Biochemist: The target is a probable bacterial 2-phosphosulfolactate phosphatase: MKINLYFTPGEFQEEDLRDSTAVVVDVLRASTTICYALKNRCREIIPAAEVEEAVRLARQWQADDVLLCGEREGQRIEGFDLGNSPLEYKRSVVEDKILVHSSTNGSFVLVKAKASLKTYVAGFVNLQAVVKALLENGESVAILCAGKLGRFSIEDAVCAGMIVKSLQQHDAKIQIADSAVAAKILFEKYSSNILGLLQNCEHGRYLISLGLMKDLEVCAQVSTIDVVPTYRDGVIKKNMR

The starting design is a 76-residue minibinder: MPNWTPAEMFARADAMERQAASGENFTDEQWDAYSDIRAWGEAHPDDPDGIFLLAFLDRILGLLFQVREARRAAGR

How does it sit?

Structural biologist: Structures and outcomes here are computed, not measured, with each effect drawn from comparing predicted interfaces. The binder's second helix lays Trp31 and Tyr34 against a target helix, while its Asp28 and Asp32 pair with target Arg56. From the third helix, Phe65 rests on target Val55, Leu68, Gly79 and Phe80, and Arg68 and Arg72 reach target Asp81 and the Val66 backbone.

Biochemist: I only want variants that improve binding. Does W31F with S35R qualify?

Structural biologist: It qualifies; predicted binding goes up. Trp31 covers target Val55 and Arg56, whereas the smaller Phe31 also meets Glu52 and Arg59. Binder Arg35 lands near the like-charged target Arg56, so the ring seems the likelier contributor, though neither mutation is isolated. This becomes the reference, the design we build on and compare with.

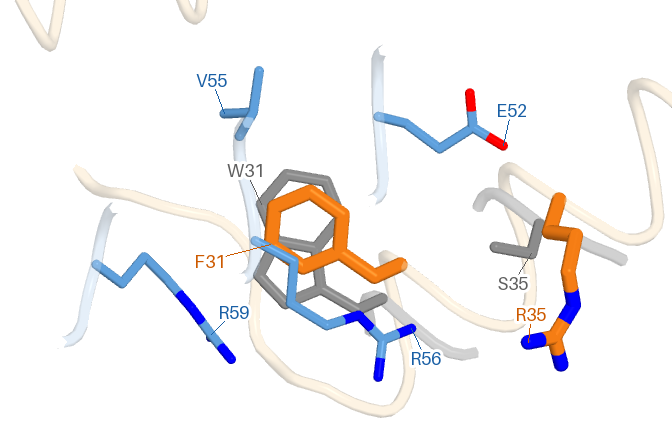
W31F and S35R, with old side chains gray, new ones orange, and target Glu52, Val55, Arg56 and Arg59 blue. Here and below, any dashes link polar atoms that lie close in one sampled model; the text goes by what most predictions agree on, which may be fewer bonds.

Biochemist: Is R35S with R68I likely to hurt the interaction?

Structural biologist: No, it is predicted to stay about the same. Ile68 gives up arginine's links to target Asp81 and Val66, while Ser35 trades a like-charge encounter for a hydrogen bond to target Glu52. Loss and gain may cancel. The reference stands.

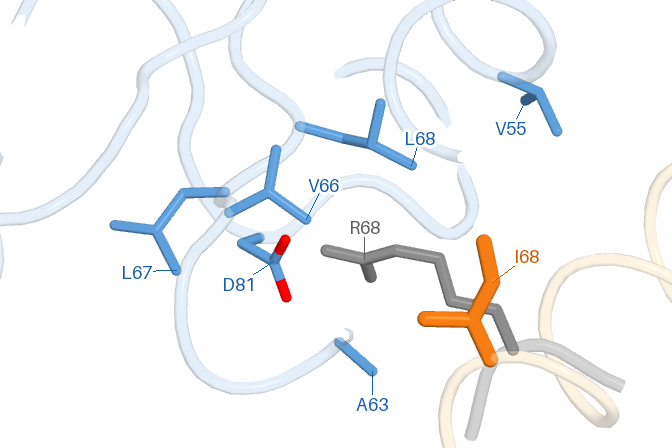
R68I beside target Val55, Ala63, Val66, Leu68 and Asp81.

Biochemist: Does F26L with R38K favour or disfavour binding?

Structural biologist: It strongly favours predicted binding. On the second helix, Arg38 has no lasting partner, but Lys38 forms salt bridges with target Glu50 and Glu52. Loop position 26 keeps its backbone hydrogen bond to target Arg59. The shorter lysine plausibly fits the acidic pair better, although Leu26 may contribute. Both mutations carry forward.

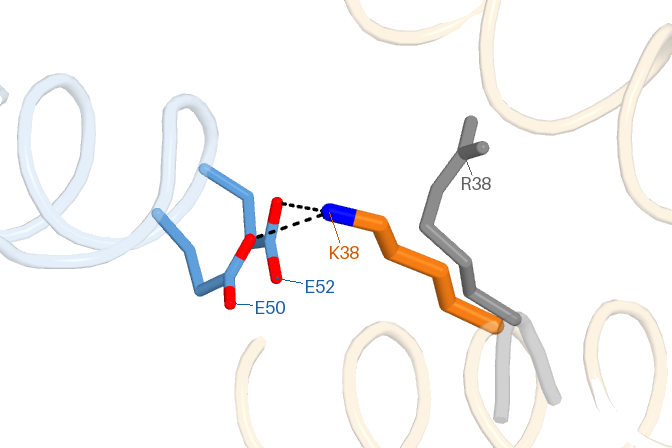
R38K with target Glu50 and Glu52.

Biochemist: Do K38R, R68L and R72H together count as an improvement?

Structural biologist: They don't; predicted binding falls sharply, and the binder cannot be placed reliably. Lys38 pairs with the target's glutamates, and both arginines with target Asp81. Leucine is uncharged and histidine mostly so, suggesting lost charge pairing. We keep the reference.

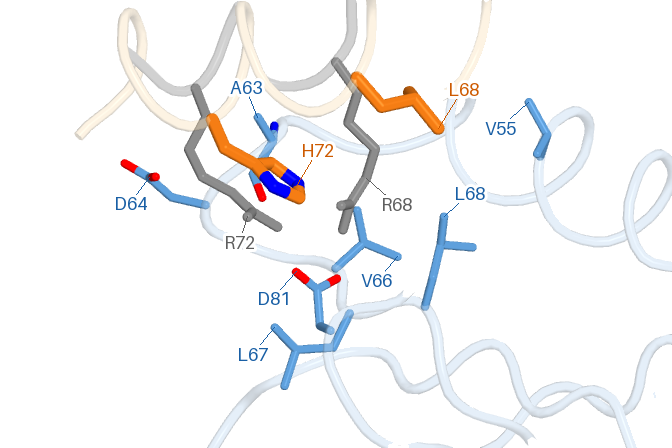
R72H and R68L near target Ala63, Val66, Leu68 and Asp81.

Biochemist: Would N25W, D28K and F31Q hurt?

Structural biologist: Yes, they are expected to hurt badly. In the reference, all three positions touch target Arg59, and Asp28 and Phe31 also engage target Arg56. The variant has no trustworthy pose, but a lysine facing those arginines could repel them, and glutamine lacks the ring's packing surface.

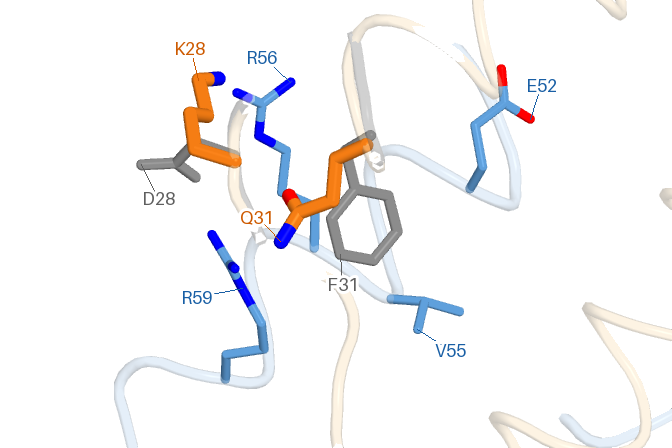
F31Q and D28K laid onto the reference pose, with target Glu52, Val55, Arg56 and Arg59.

Biochemist: Comment on whether A39E with G41A favours binding or disfavours it.

Structural biologist: It does neither in the prediction. These second-helix positions make no sustained contact with the target before or after, and neither mutation is kept.

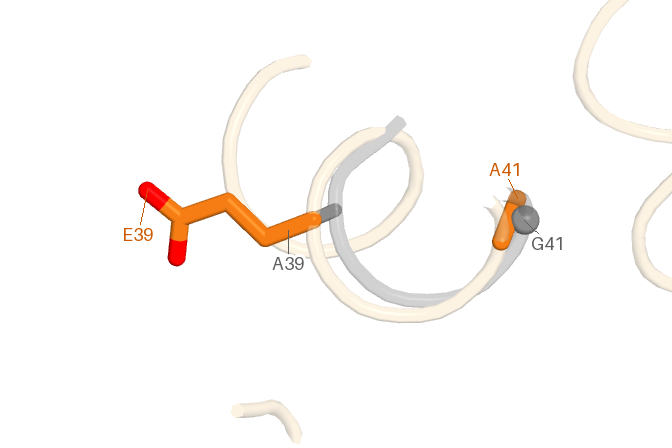
A39E and G41A, with no target residue close enough to draw.

Biochemist: Does Y34R with F65R make the cut?

Structural biologist: It doesn't; modelled binding drops steeply. Tyr34 lies against target Glu52, and Phe65 covers the largely nonpolar patch around target Val55 and Leu68. Charge probably suits that patch poorly, but the variant's placement is too uncertain to read new contacts.

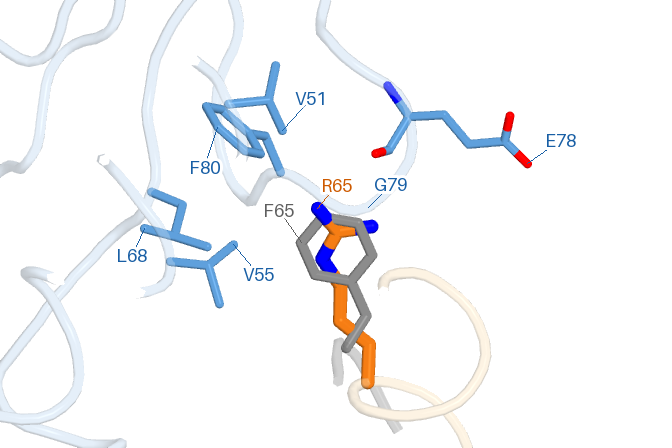
F65R laid onto the reference pose, near target Val55, Leu68, Gly79 and Phe80.

Biochemist: Is Y34N with K38Y likely to do harm?

Structural biologist: Yes, the predicted harm is large. Both original residues engage target Glu52. The binder now sits differently, with Tyr38 against target Arg59 and Asn34 just grazing it. Losing the ring and the lysine's salt bridges together may release the second helix.

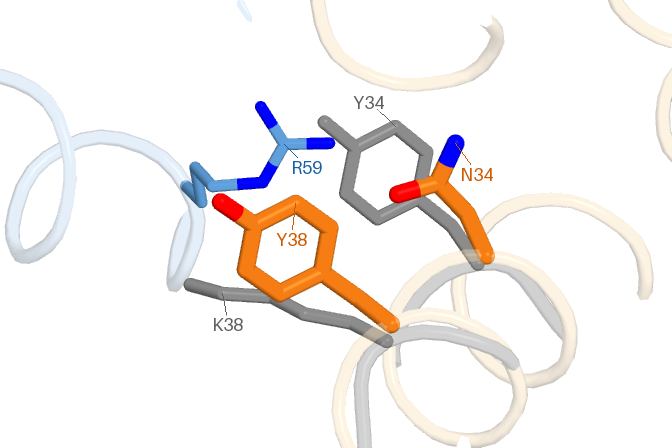
K38Y and Y34N near target Arg59, with the old binder laid onto the new pose.

Biochemist: Which way do R35K, R68L and G75W push binding?

Structural biologist: They strongly disfavour it in the prediction. Lys35 finds no partner, and Trp75 in the binder's tail leans on target Asp64. Leucine at binder position 68 touches target Ala63 and Leu68 but cannot make arginine's polar links. Binder Asp28 and Arg76 also lose backbone hydrogen bonds. Since the R68I variant holds level, I can't blame the missing arginine alone.

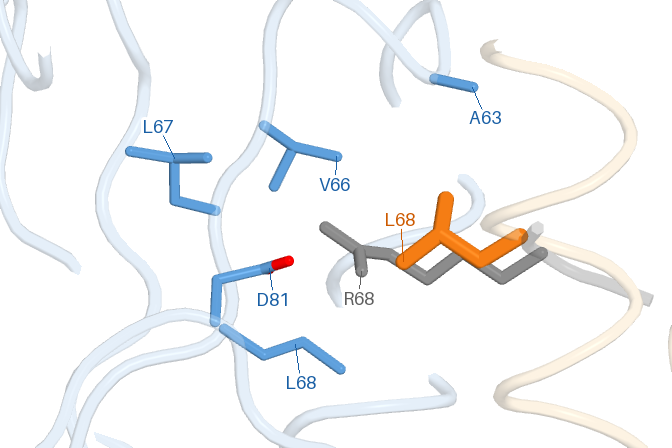
R68L among target Ala63, Val66, Leu67, Leu68 and Asp81.

Biochemist: Does D32E with R76K qualify as a gain?

Structural biologist: It doesn't; expected binding goes down. Glu32 loses aspartate's salt bridge to target Arg56, and Lys76 loses the tail's backbone hydrogen bond to target Ala63. Both mutations preserve charge, so length and shape appear to matter. The reference is unchanged.

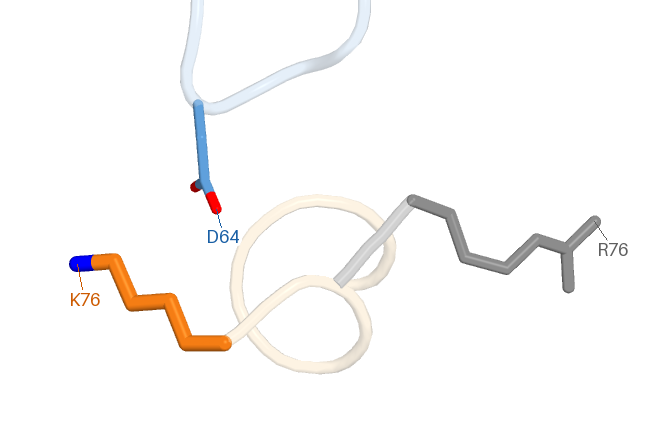
R76K near target Asp64, with the old binder laid onto the new pose.

Biochemist: Would R35S, F52R and R71D weaken the interaction?

Structural biologist: No, they are predicted to help. Ser35 removes a positive charge beside target Arg56. On the third helix, position 52 stays clear of the target and position 71 only brushes target Ala63, before and after. Relief of repulsion is plausible, but no variant tests R35S alone. This is the new reference.

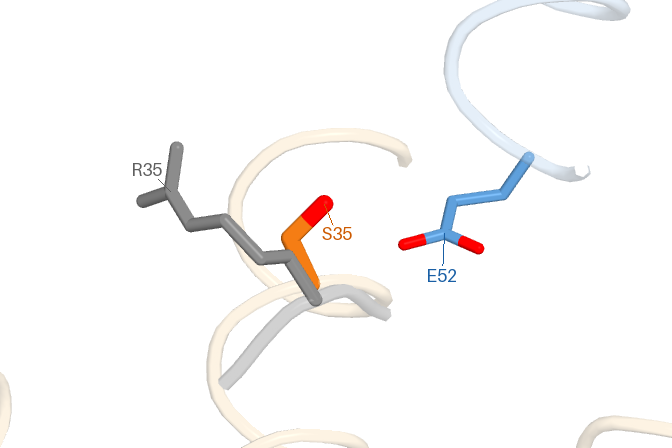
R35S beside target Glu52.

Biochemist: Do A15R, N25D and L61I favour or disfavour binding?

Structural biologist: They disfavour computed binding, and the contacts don't say why. Position 15, on the first helix, remains off the interface, Asp25 still rests on target Arg59, and Ile61 meets target Glu52 as leucine does.

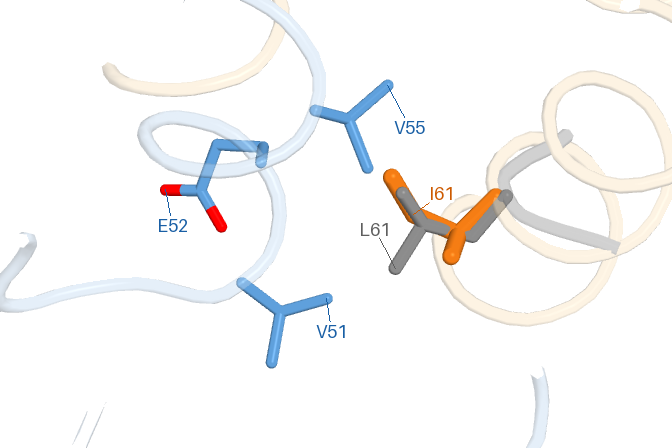
L61I with target Val51, Glu52 and Val55.

Biochemist: Does D32T with L64Y earn a place?

Structural biologist: It doesn't; predicted binding is much weaker. Neutral Thr32 loses the salt bridge to target Arg56. Tyr64 keeps leucine's contact with target Val55 and extends to Arg59, while binder Asp28 loses its salt bridge to that arginine and the nearby loop's hydrogen bonds rearrange. The new contacts apparently don't make up for the lost charge pairs.

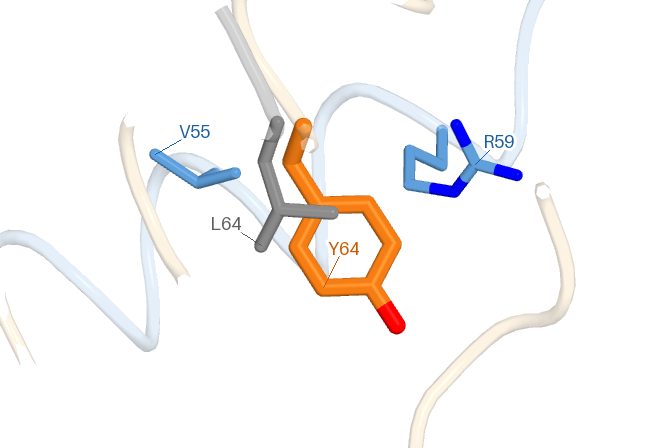
L64Y with target Val55 and Arg59.

Biochemist: Are N25E, L26Q and D28E likely to hurt?

Structural biologist: Yes, severely, according to the prediction. Loop positions 25 and 26 now only skim target Arg59. Glu28 pairs with target Arg56 alone, where aspartate bridges both arginines, and binder Arg72 loses its hydrogen bonds to the target backbone. A poorer fit at the loop may spread across the interface.

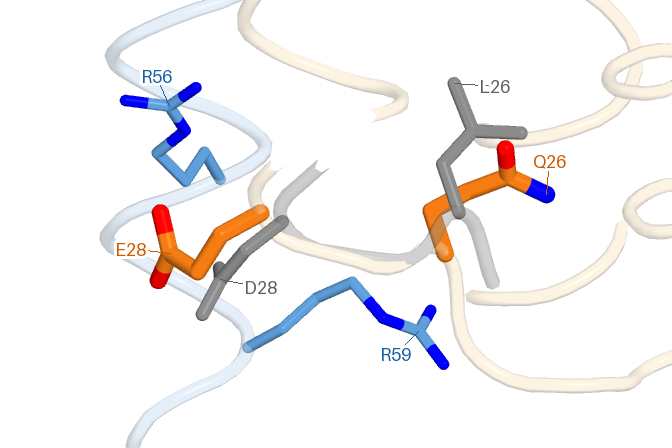
D28E and L26Q with target Arg56 and Arg59.

Biochemist: Do N25D, L61M and D71K work for or against binding?

Structural biologist: Neither; modelled binding is about level. Met61 adds target Val51 and Val55 to leucine's contact with Glu52, without evident net benefit. Asp25 stays on target Arg59, and position 71 remains marginal with either charge. The reference holds.

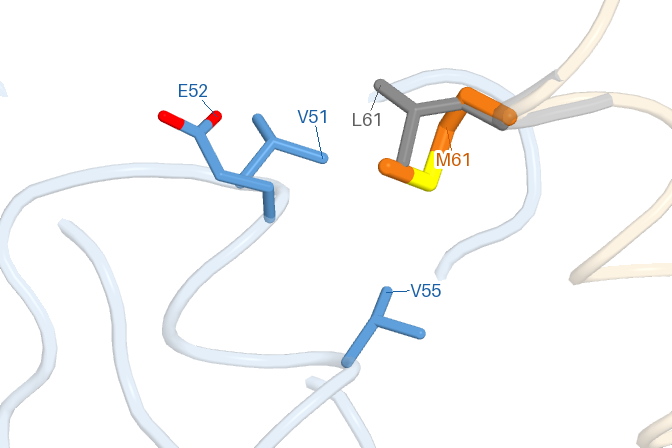
L61M with target Val51, Glu52 and Val55.

Biochemist: Do R68P, R72E and R76K qualify?

Structural biologist: They don't; predicted binding plunges, leaving no dependable pose. Binder Arg68 and Arg72 hold target Asp81 and the Val66 backbone, and Arg76 meets the backbone of target Ala63. Proline could distort the third helix and glutamate could repel Asp81, though their effects can't be separated.

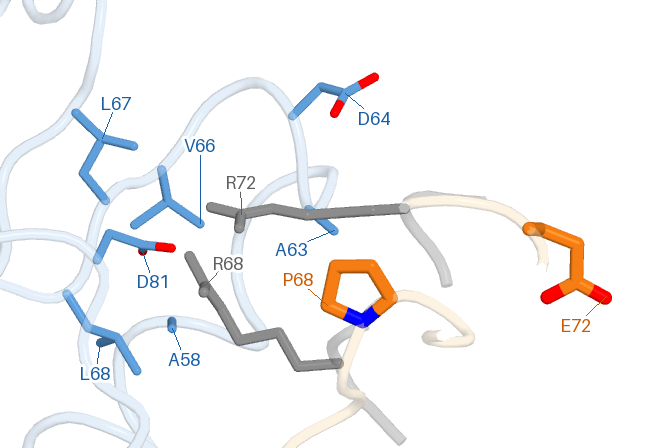
R68P and R72E laid onto the reference pose, near target Ala63, Val66, Leu68 and Asp81.

Biochemist: Which design is best overall?

Structural biologist: The one carrying F26L, W31F, R38K, F52R and R71D, with position 35 back to serine. Its interface is confidently modelled, and its predicted binding is far better than the start's.

Its sequence is: MPNWTPAEMFARADAMERQAASGENLTDEQFDAYSDIKAWGEAHPDDPDGIRLLAFLDRILGLLFQVREADRAAGR

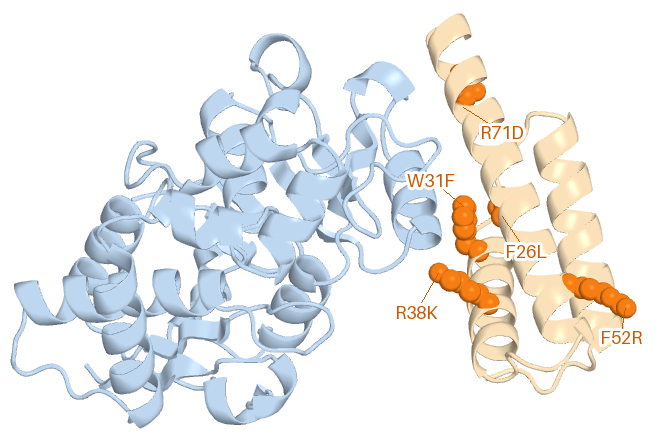
The final complex, with the target pale blue, the binder pale orange and side chains that differ from the start as orange spheres.

Biochemist: What does this target want from a binder?

Structural biologist: The predictions favour matched charges around a nonpolar centre, though grouped mutations make each position's role an inference. On the binder, that means short acids at 28 and 32 for target Arg56 and Arg59, lysine at 38 for target Glu50 and Glu52, and arginine at 72, less certainly at 68, for target Asp81 and the nearby backbone. Binder Phe31, Leu64 and Phe65 supply hydrophobic cover around target Val55, and the ring of binder Tyr34 lies on target Glu52.

The predictions disfavour variants that reverse those charges, lengthen the aspartates, swap the aromatic rings for polar or charged side chains, or put proline in the third helix. Even a mutation that keeps the charge may lose the fit.